# Replacements in a nanobody against a DUF2185 protein

A phenylalanine on one strand of the target lay where the nanobody's CDR1 and CDR3 loops met, in a hydrophobic patch bordered by acidic residues. The target was a DUF2185 domain-containing protein from the Bacteroidota/Chlorobiota group.

Target sequence: MEFKFKDSKNTACFVCNHIFDKSKSVLYVTHDSDGYWQFLCGEDHHTEDDIKVISLLQAVQLDNTINDLYEMPLNVGAERKSITEKWEPFKMND

Starting nanobody: DVQLVESGGGLVQAGGSLRLSCAASGFPIEKHAFYWGRQAPGKGREWVSDINTSDSNNYYASSVKGRFTISRDNAKNTLYLQMNNLKPEDTALYYCVKVQLTGVRRIKPVWGQGTQVTVSS

Predicted starting complex, target first:
Amino acid sequence: MEFKFKDSKNTACFVCNHIFDKSKSVLYVTHDSDGYWQFLCGEDHHTEDDIKVISLLQAVQLDNTINDLYEMPLNVGAERKSITEKWEPFKMND
Amino acid sequence: DVQLVESGGGLVQAGGSLRLSCAASGFPIEKHAFYWGRQAPGKGREWVSDINTSDSNNYYASSVKGRFTISRDNAKNTLYLQMNNLKPEDTALYYCVKVQLTGVRRIKPVWGQGTQVTVSS
């Protein structure tokens, strides 16, 4: 499994349970100013209990298409409508 | 104002034990999700353990499962991480984190400052 990120493999990442159990694909990504990543399915009904913290290596193992975002800078996010569509970047307002 | 302050770190020989505390202020800790993470020098942050809004669902990284136990004491407004059979690879800055959602698509965690654990061989 290829790991394209320059971040440490142990970098903290937040994922929702849908990504963690592989029931859905990553559709919403952020790279926060604190250096952590967020990889979510894009649905609107998550709670605190739906969130898992894993390593960046584990996130790549769950969905290797996130490797396409390896150059995404801090304070930027990316969103797509499906796994077959292009990532659309956005600046984070936080 | 929400604040998390870790304590209980120190120098310990391999095979030893430590109990870390995370004292919360500005809010009651019951019915919130928290986790412990750690960061070795020059490395990224690593997930160690989490505790859900109910105390019945505790999770552990494979590298610490069976050795570490997460818990909370609502009366003392404090989270704990009991660490047994410590190994040199457990050396890191340990921090607690309150999981906090800003809307439905964004996690904005509240980080503690951390407490240093050093395990000598």
């Amino acid at each position: 499994m290829e790991f394209k990120f320059k971040d440490s493999k142990n970098t903290a990442c937040f994922v929702c349970n849908h990504i963690f159990d592989k029931s859905k694909s990553v559709l919403y990504v952020t790279h926060d100013s604190d250096g952590y990543w967020q990889f979510l399915c894009g649905e609107d009904h998550h709670t605190e209990d739906d969130i898992k913290v894993i390593s960046l290596l584990q996130a790549v193992q769950l969905d290797n298409t996130i490797n396409d975002l390896y150059e995404m800078p801090l304070n930027v996010g990316a969103e797509r409508k499906s796994i077959t569509e292009k990532w659309e970047p956005f600046k984070m307002n936080d | 104002d929400v604040q998390l302050v870790e304590s209980g770190g120190g120098l310990v020989q391999a095979g030893g034990s430590l109990r870390l505390s995370c004292a919360a202020s500005g809010f009651p800790i019951e019915k919130h999700a928290f986790y412990w993470g750690r960061q070795a020098p020059g490395k990224g942050r690593e997930w160690v353990s989490d505790i859900n809004t109910s105390d019945s669902n505790n999770y552990y990284a494979s590298s610490v499962k069976g050795r570490f136990t997460i818990s909370r004491d609502n009366a003392k407004n404090t989270l704990y991480l009991q660490m047994n059979n410590l190994k040199p690879e457990d050396t890191a800055l340990y921090y607690c984190v309150k999981v906090q959602l800003t809307g439905v698509r964004r996690i904005k965690p509240v980080w503690g400052q951390g407490t240093q654990v050093t395990v000598s061989s």

All structures and outcomes were computed, and none was confirmed by experiment. Numbering ran sequentially along each chain, without an antibody scheme. Each mutant was made from and compared with the best design so far, called the reference.

## 1. N52D/T53P

In CDR2, N52 grazed target D49 and K52, while T53 hydrogen-bonded to D49. With N52D/T53P in place, predicted binding was about the same as for the starting design, which remained the reference. The aspartate formed a salt bridge with target K52, but the proline lost the bonds to D49, so the effects may have cancelled.

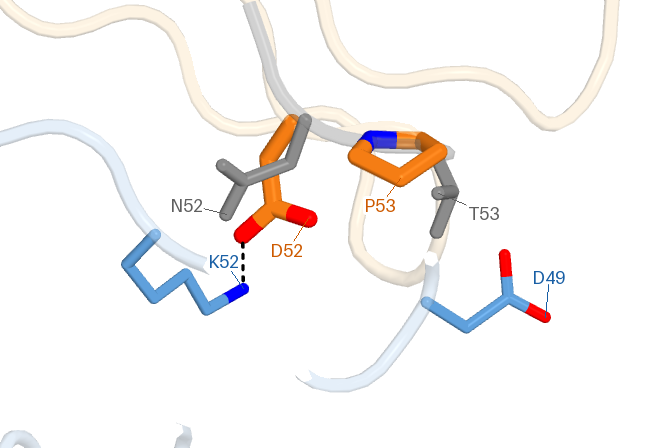
N52D/T53P with the old binder laid onto the new pose, showing old side chains in gray, new ones in orange and target D49 and K52 in blue. The close-ups each come from a single predicted structure, whose polar contacts are dashed; the discussion ignores those that don't recur across predictions.

## 2. I107M

I107 in CDR3 rested against target F14, Q38, L40 and I51. I107M was worth a look, because it improved predicted binding, and it became the reference. Methionine kept those contacts and reached target V15 and C16, suggesting that a longer, unbranched chain filled the hydrophobic patch better.

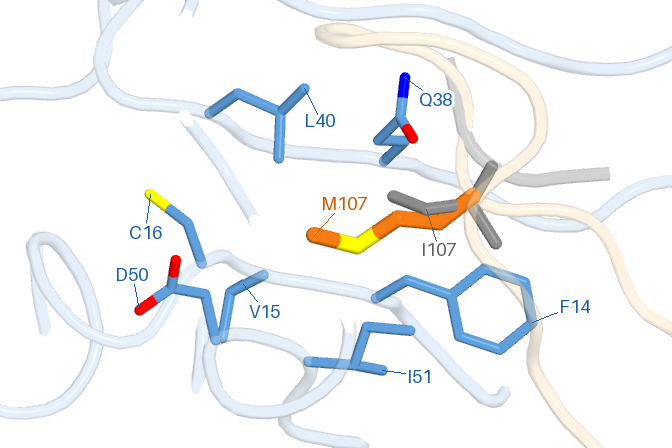
I107M among target F14, V15, C16, Q38, L40 and I51.

## 3. K108R

K108 in CDR3 only brushed target F14 and Y36. The K108R mutant was predicted to bind about equally and was not kept. Arginine made similarly marginal contact, with target F14 and D94, so probably neither basic side chain contributed much in this pose.

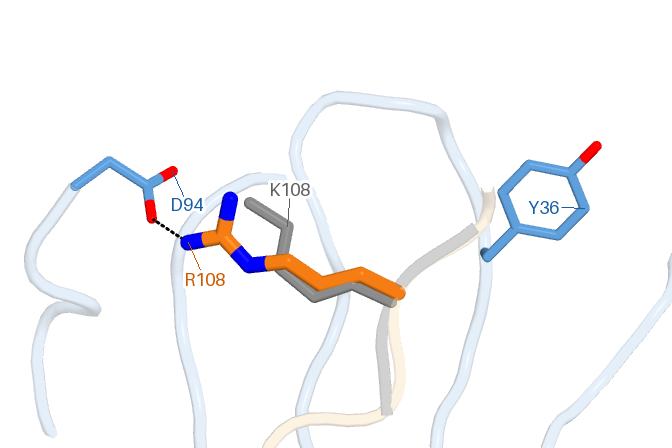
K108R with target Y36 and D94.

## 4. V104T

V104 in CDR3 lay against target D44, its backbone hydrogen-bonded to target H46. Relative to the reference, V104T was predicted to bind better, and it was carried forward. Threonine kept both contacts, touched target H45 and added a hydrogen bond to D44. A hydroxyl likely suited this acidic neighbor better than a methyl of similar size.

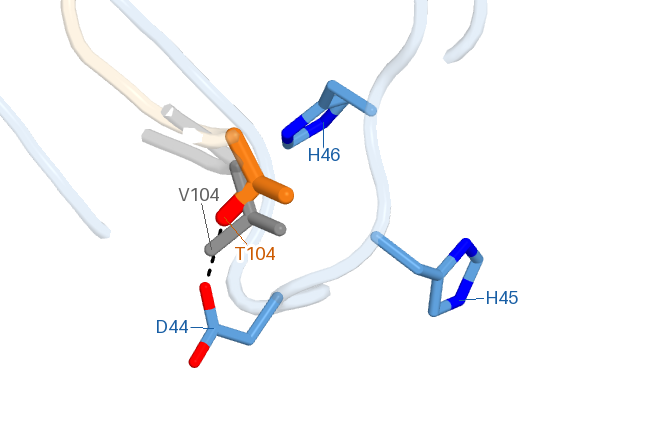
V104T beside target D44, H45 and H46.

## 5. L101H/K108R

In CDR3, L101 leaned on target H46 and T47, and K108 now formed a salt bridge with target D32. The prediction for L101H/K108R was strongly affinity-reducing, and the pair was dropped. Histidine hydrogen-bonded to the target H46 backbone, arginine switched to target D94, and binder T104 lost its hold on target D44. The earlier neutrality of K108R cast suspicion on histidine, although that test used a different reference.

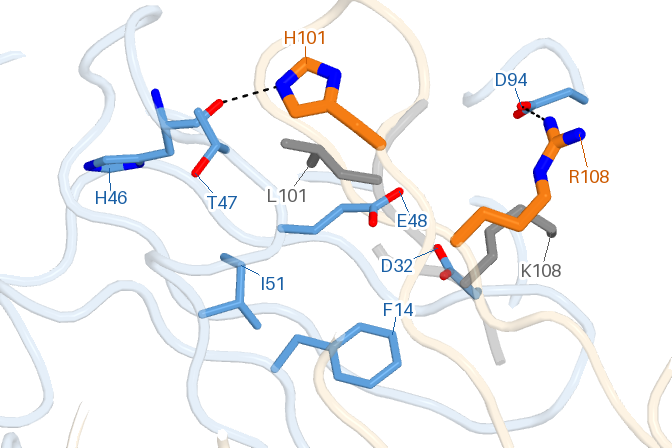
L101H/K108R with target D32, H46, T47, E48 and D94.

## 6. M107I

Binder M107 covered target F14, V15, C16, L40 and I51. With M107I in place, modelled binding was much weaker than for the reference, so methionine stayed. Isoleucine missed target V15, C16 and L40, supporting the idea that reach mattered here as well as hydrophobicity.

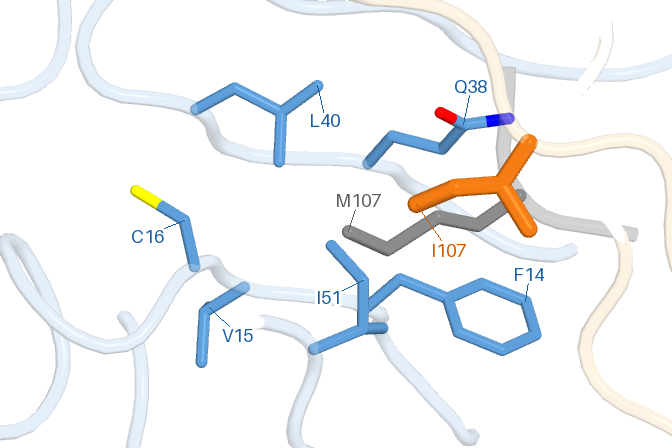
M107I among target F14, V15, C16, Q38, L40 and I51.

## 7. L101E

Binder L101 met target H46 and T47 with its side chain and target E48 with its backbone. L101E was notable because it impaired predicted binding, and it was set aside. Glutamate only skimmed those residues, the pose shifted, and binder Y35 left target A12 and F14. A negative charge was probably unwelcome so near target E48.

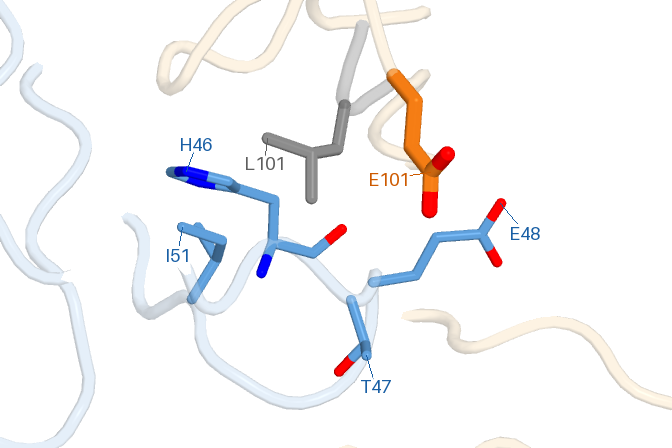
L101E with target H46, T47, E48 and I51.

## 8. P109I

P109, late in CDR3, sat against the rings of target F14 and Y36. The P109I mutant was predicted to bind far worse and was discarded. It could not be placed reliably on the target, leaving no contacts to interpret. Proline may have both fitted the aromatic surface and restrained the loop.

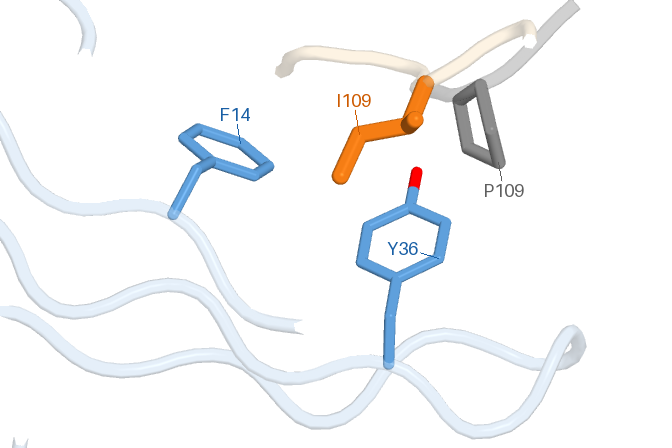
P109I with target F14 and Y36.

## 9. A33L/S56G

A33 in CDR1 touched target I51, while S56 in CDR2 had no lasting target contact. Relative to the reference, A33L/S56G was expected to bind better, and both replacements were kept. Leucine spanned target I51, K52 and V53, glycine made no stable contact, and framework R45 gained hydrogen bonds to the backbone of target A12 and D34. Broader nonpolar packing was a plausible cause, but neither replacement was tested alone.

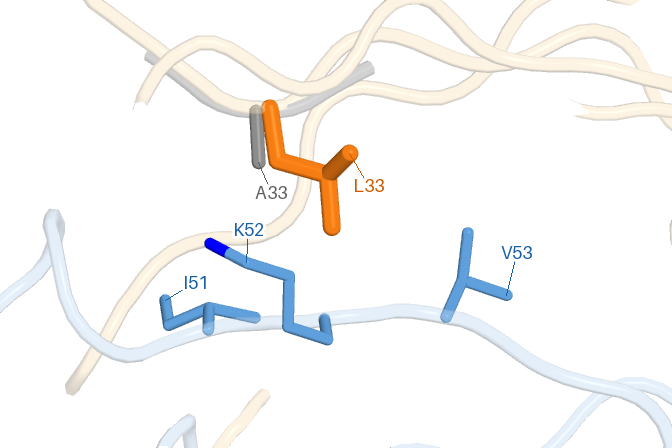
A33L against target I51, K52 and V53.

## 10. D55T

D55 in CDR2 had no persistent partner on the target. D55T was computed to be strongly affinity-reducing and was rejected. Threonine found no partner either, so direct contacts did not explain the drop. Binder R45, W47 and Y59 lost contacts with target A12, I54 and F20, respectively, hinting at an indirect effect through loop shape.

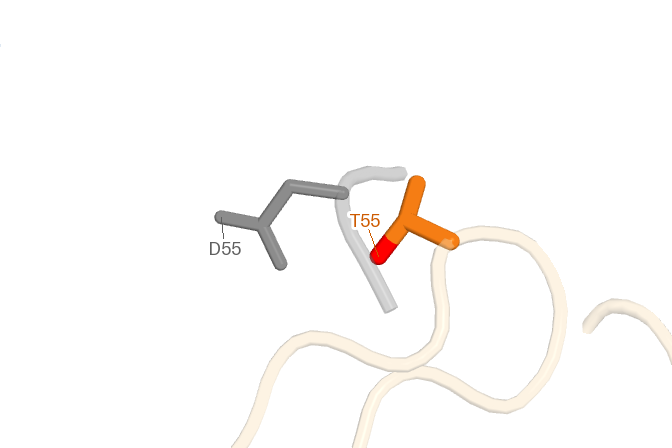
D55T with the old binder laid onto the new pose and no target residue near enough to draw.

## 11. N57I

N57, also in CDR2, did not consistently touch the target. With N57I in place, predicted binding was weaker, and the reference stood. Isoleucine likewise made no regular contact, but binder K98 lost its salt bridge to target E48, and binder M107 lost target V15 and C16. How the replacement led to these changes was unclear.

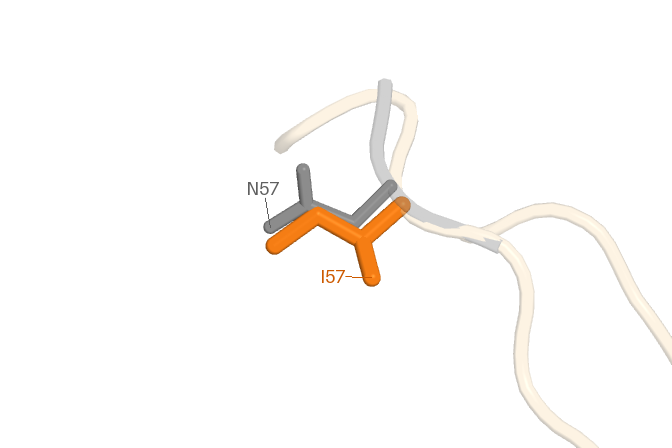
N57I, with no target residue near enough to draw.

## 12. R106N

R106 in CDR3 formed a salt bridge with target D32, lay against M92 and hydrogen-bonded to the N93 backbone. R106N was of interest because it hardly moved predicted binding, though it was not adopted. Asparagine merely grazed target Q38, and binder K108 also lost its bridge to D32. These interactions apparently added little, perhaps because water competed for the charged groups.

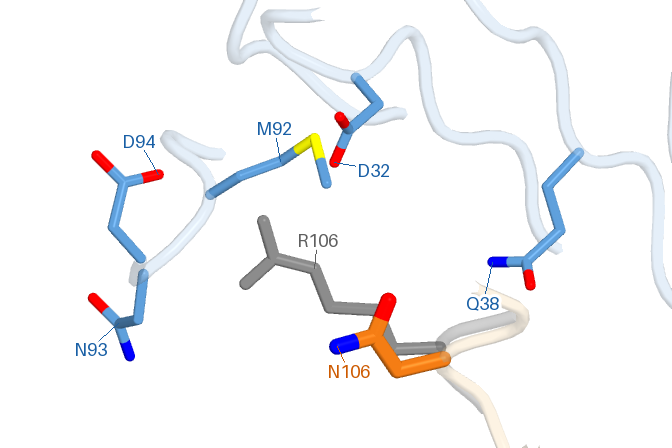
R106N with target D32, Q38, M92, N93 and D94.

## 13. R105K/M107S

In CDR3, R105 paired with target D44 and E79 and touched Y28 and L40, while M107 filled the patch around target F14. The R105K/M107S mutant was predicted to bind far worse and was dropped. Lysine retained only target Y28 and D44, and serine made only backbone hydrogen bonds, to target Y36 and Q38. Lost hydrophobic packing, the missing E79 bridge or both could have been responsible.

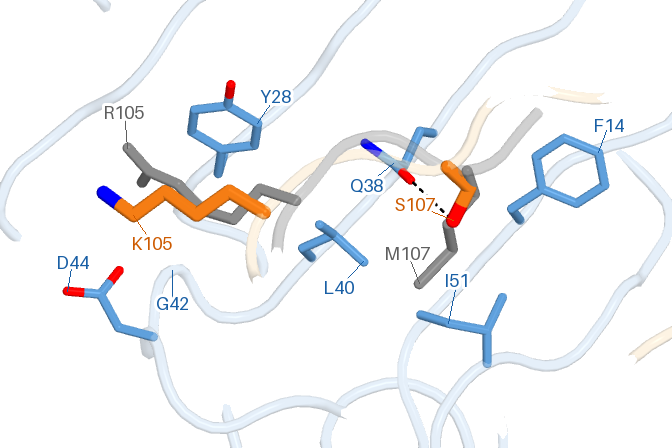
R105K/M107S with target F14, Y28, Q38, L40, D44 and I51.

## 14. T104V/R106S

Binder T104 engaged target D44, H45 and H46, and binder R106 reached target D32, M92 and N93. Relative to the reference, T104V/R106S had much poorer computed binding and was not retained. Valine lost steady contact with the target, and serine just brushed target Q38. Mutants 4 and 12 pointed to the loss of threonine as the likelier cause, though R106S was never tested alone.

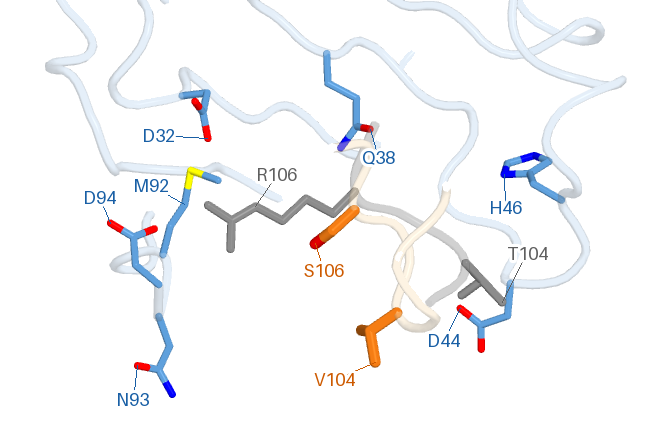
T104V/R106S with target D32, Q38, D44, H46, M92 and N93.

## 15. Y35R

Y35 in CDR1 lay across target A12, F14 and V53. The prediction for Y35R was affinity-reducing, so tyrosine stayed. The pose shifted, with arginine forming a salt bridge to target D34 and touching Y36. The new charge pair apparently did not make up for the ring's nonpolar contacts.

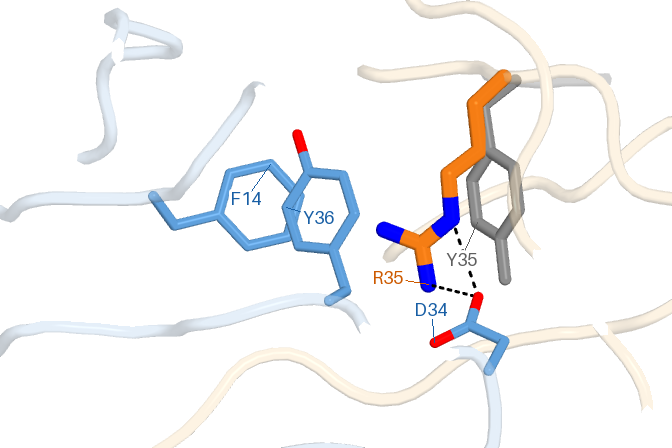
Y35R with target F14, D34 and Y36, the old binder laid onto the new pose.

## 16. L101F

Binder L101 nestled against target H46, T47 and E48. With L101F in place, predicted binding was far weaker, and leucine was retained. Phenylalanine touched the same residues, so local contacts did not explain the loss. Its bulk may have altered the nanobody's seating, since binder R45 lost target D34 and Y36, and binder Y59 lost target F20.

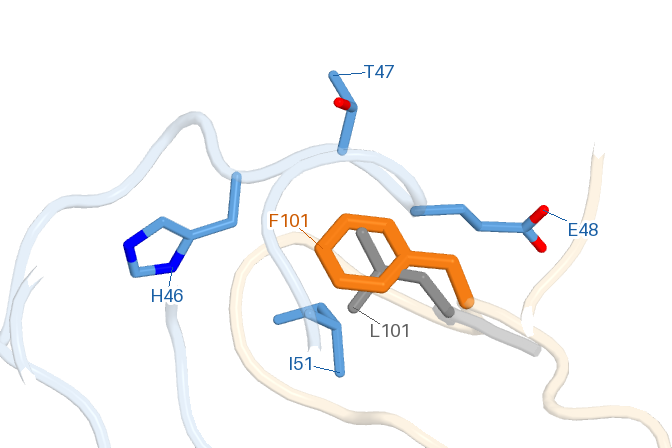
L101F with target H46, T47, E48 and I51.

## The final design and what the target favored

The best design carried A33L/S56G/V104T/I107M. It was predicted to bind far better than the starting nanobody, with moderate confidence in the modelled interface.

Final sequence: DVQLVESGGGLVQAGGSLRLSCAASGFPIEKHLFYWGRQAPGKGREWVSDINTSDGNNYYASSVKGRFTISRDNAKNTLYLQMNNLKPEDTALYYCVKVQLTGTRRMKPVWGQGTQVTVSS

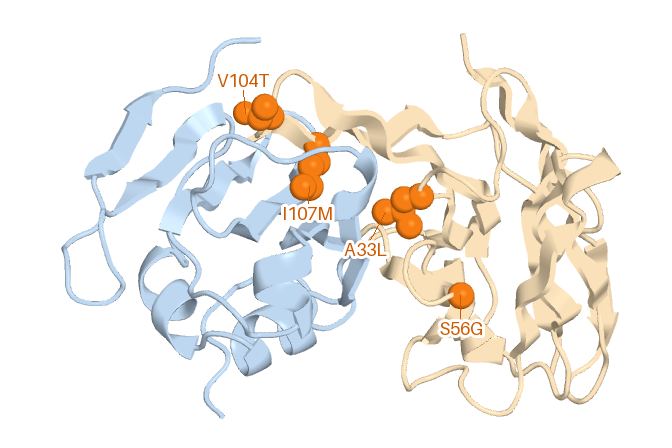
The final complex, with the target in pale blue, the binder in pale orange and side chains that differ from the start as orange spheres.

The predictions favored a hydrophobic center over target F14, I51 and V53. On the binder, this meant long, flexible methionine at 107, proline at 109 and aromatic tyrosine at 35, along with leucine at 33, tested only beside G56. Along the target's acidic stretch from D44 to E48, they favored a small hydrogen-bonding threonine at binder position 104 and a medium-sized aliphatic leucine at 101. Binder R105 bridged target D44 and E79, although its contribution was not isolated.

The predictions argued against shortening the binder's side chain at 107, putting an acid or an aromatic ring at 101, placing isoleucine at 109 or trading Y35 for arginine. Changing salt bridges through binder positions 52 and 106 brought no net gain. The results also favored keeping binder D55 and N57, whose replacement was costly even though neither steadily touched the target.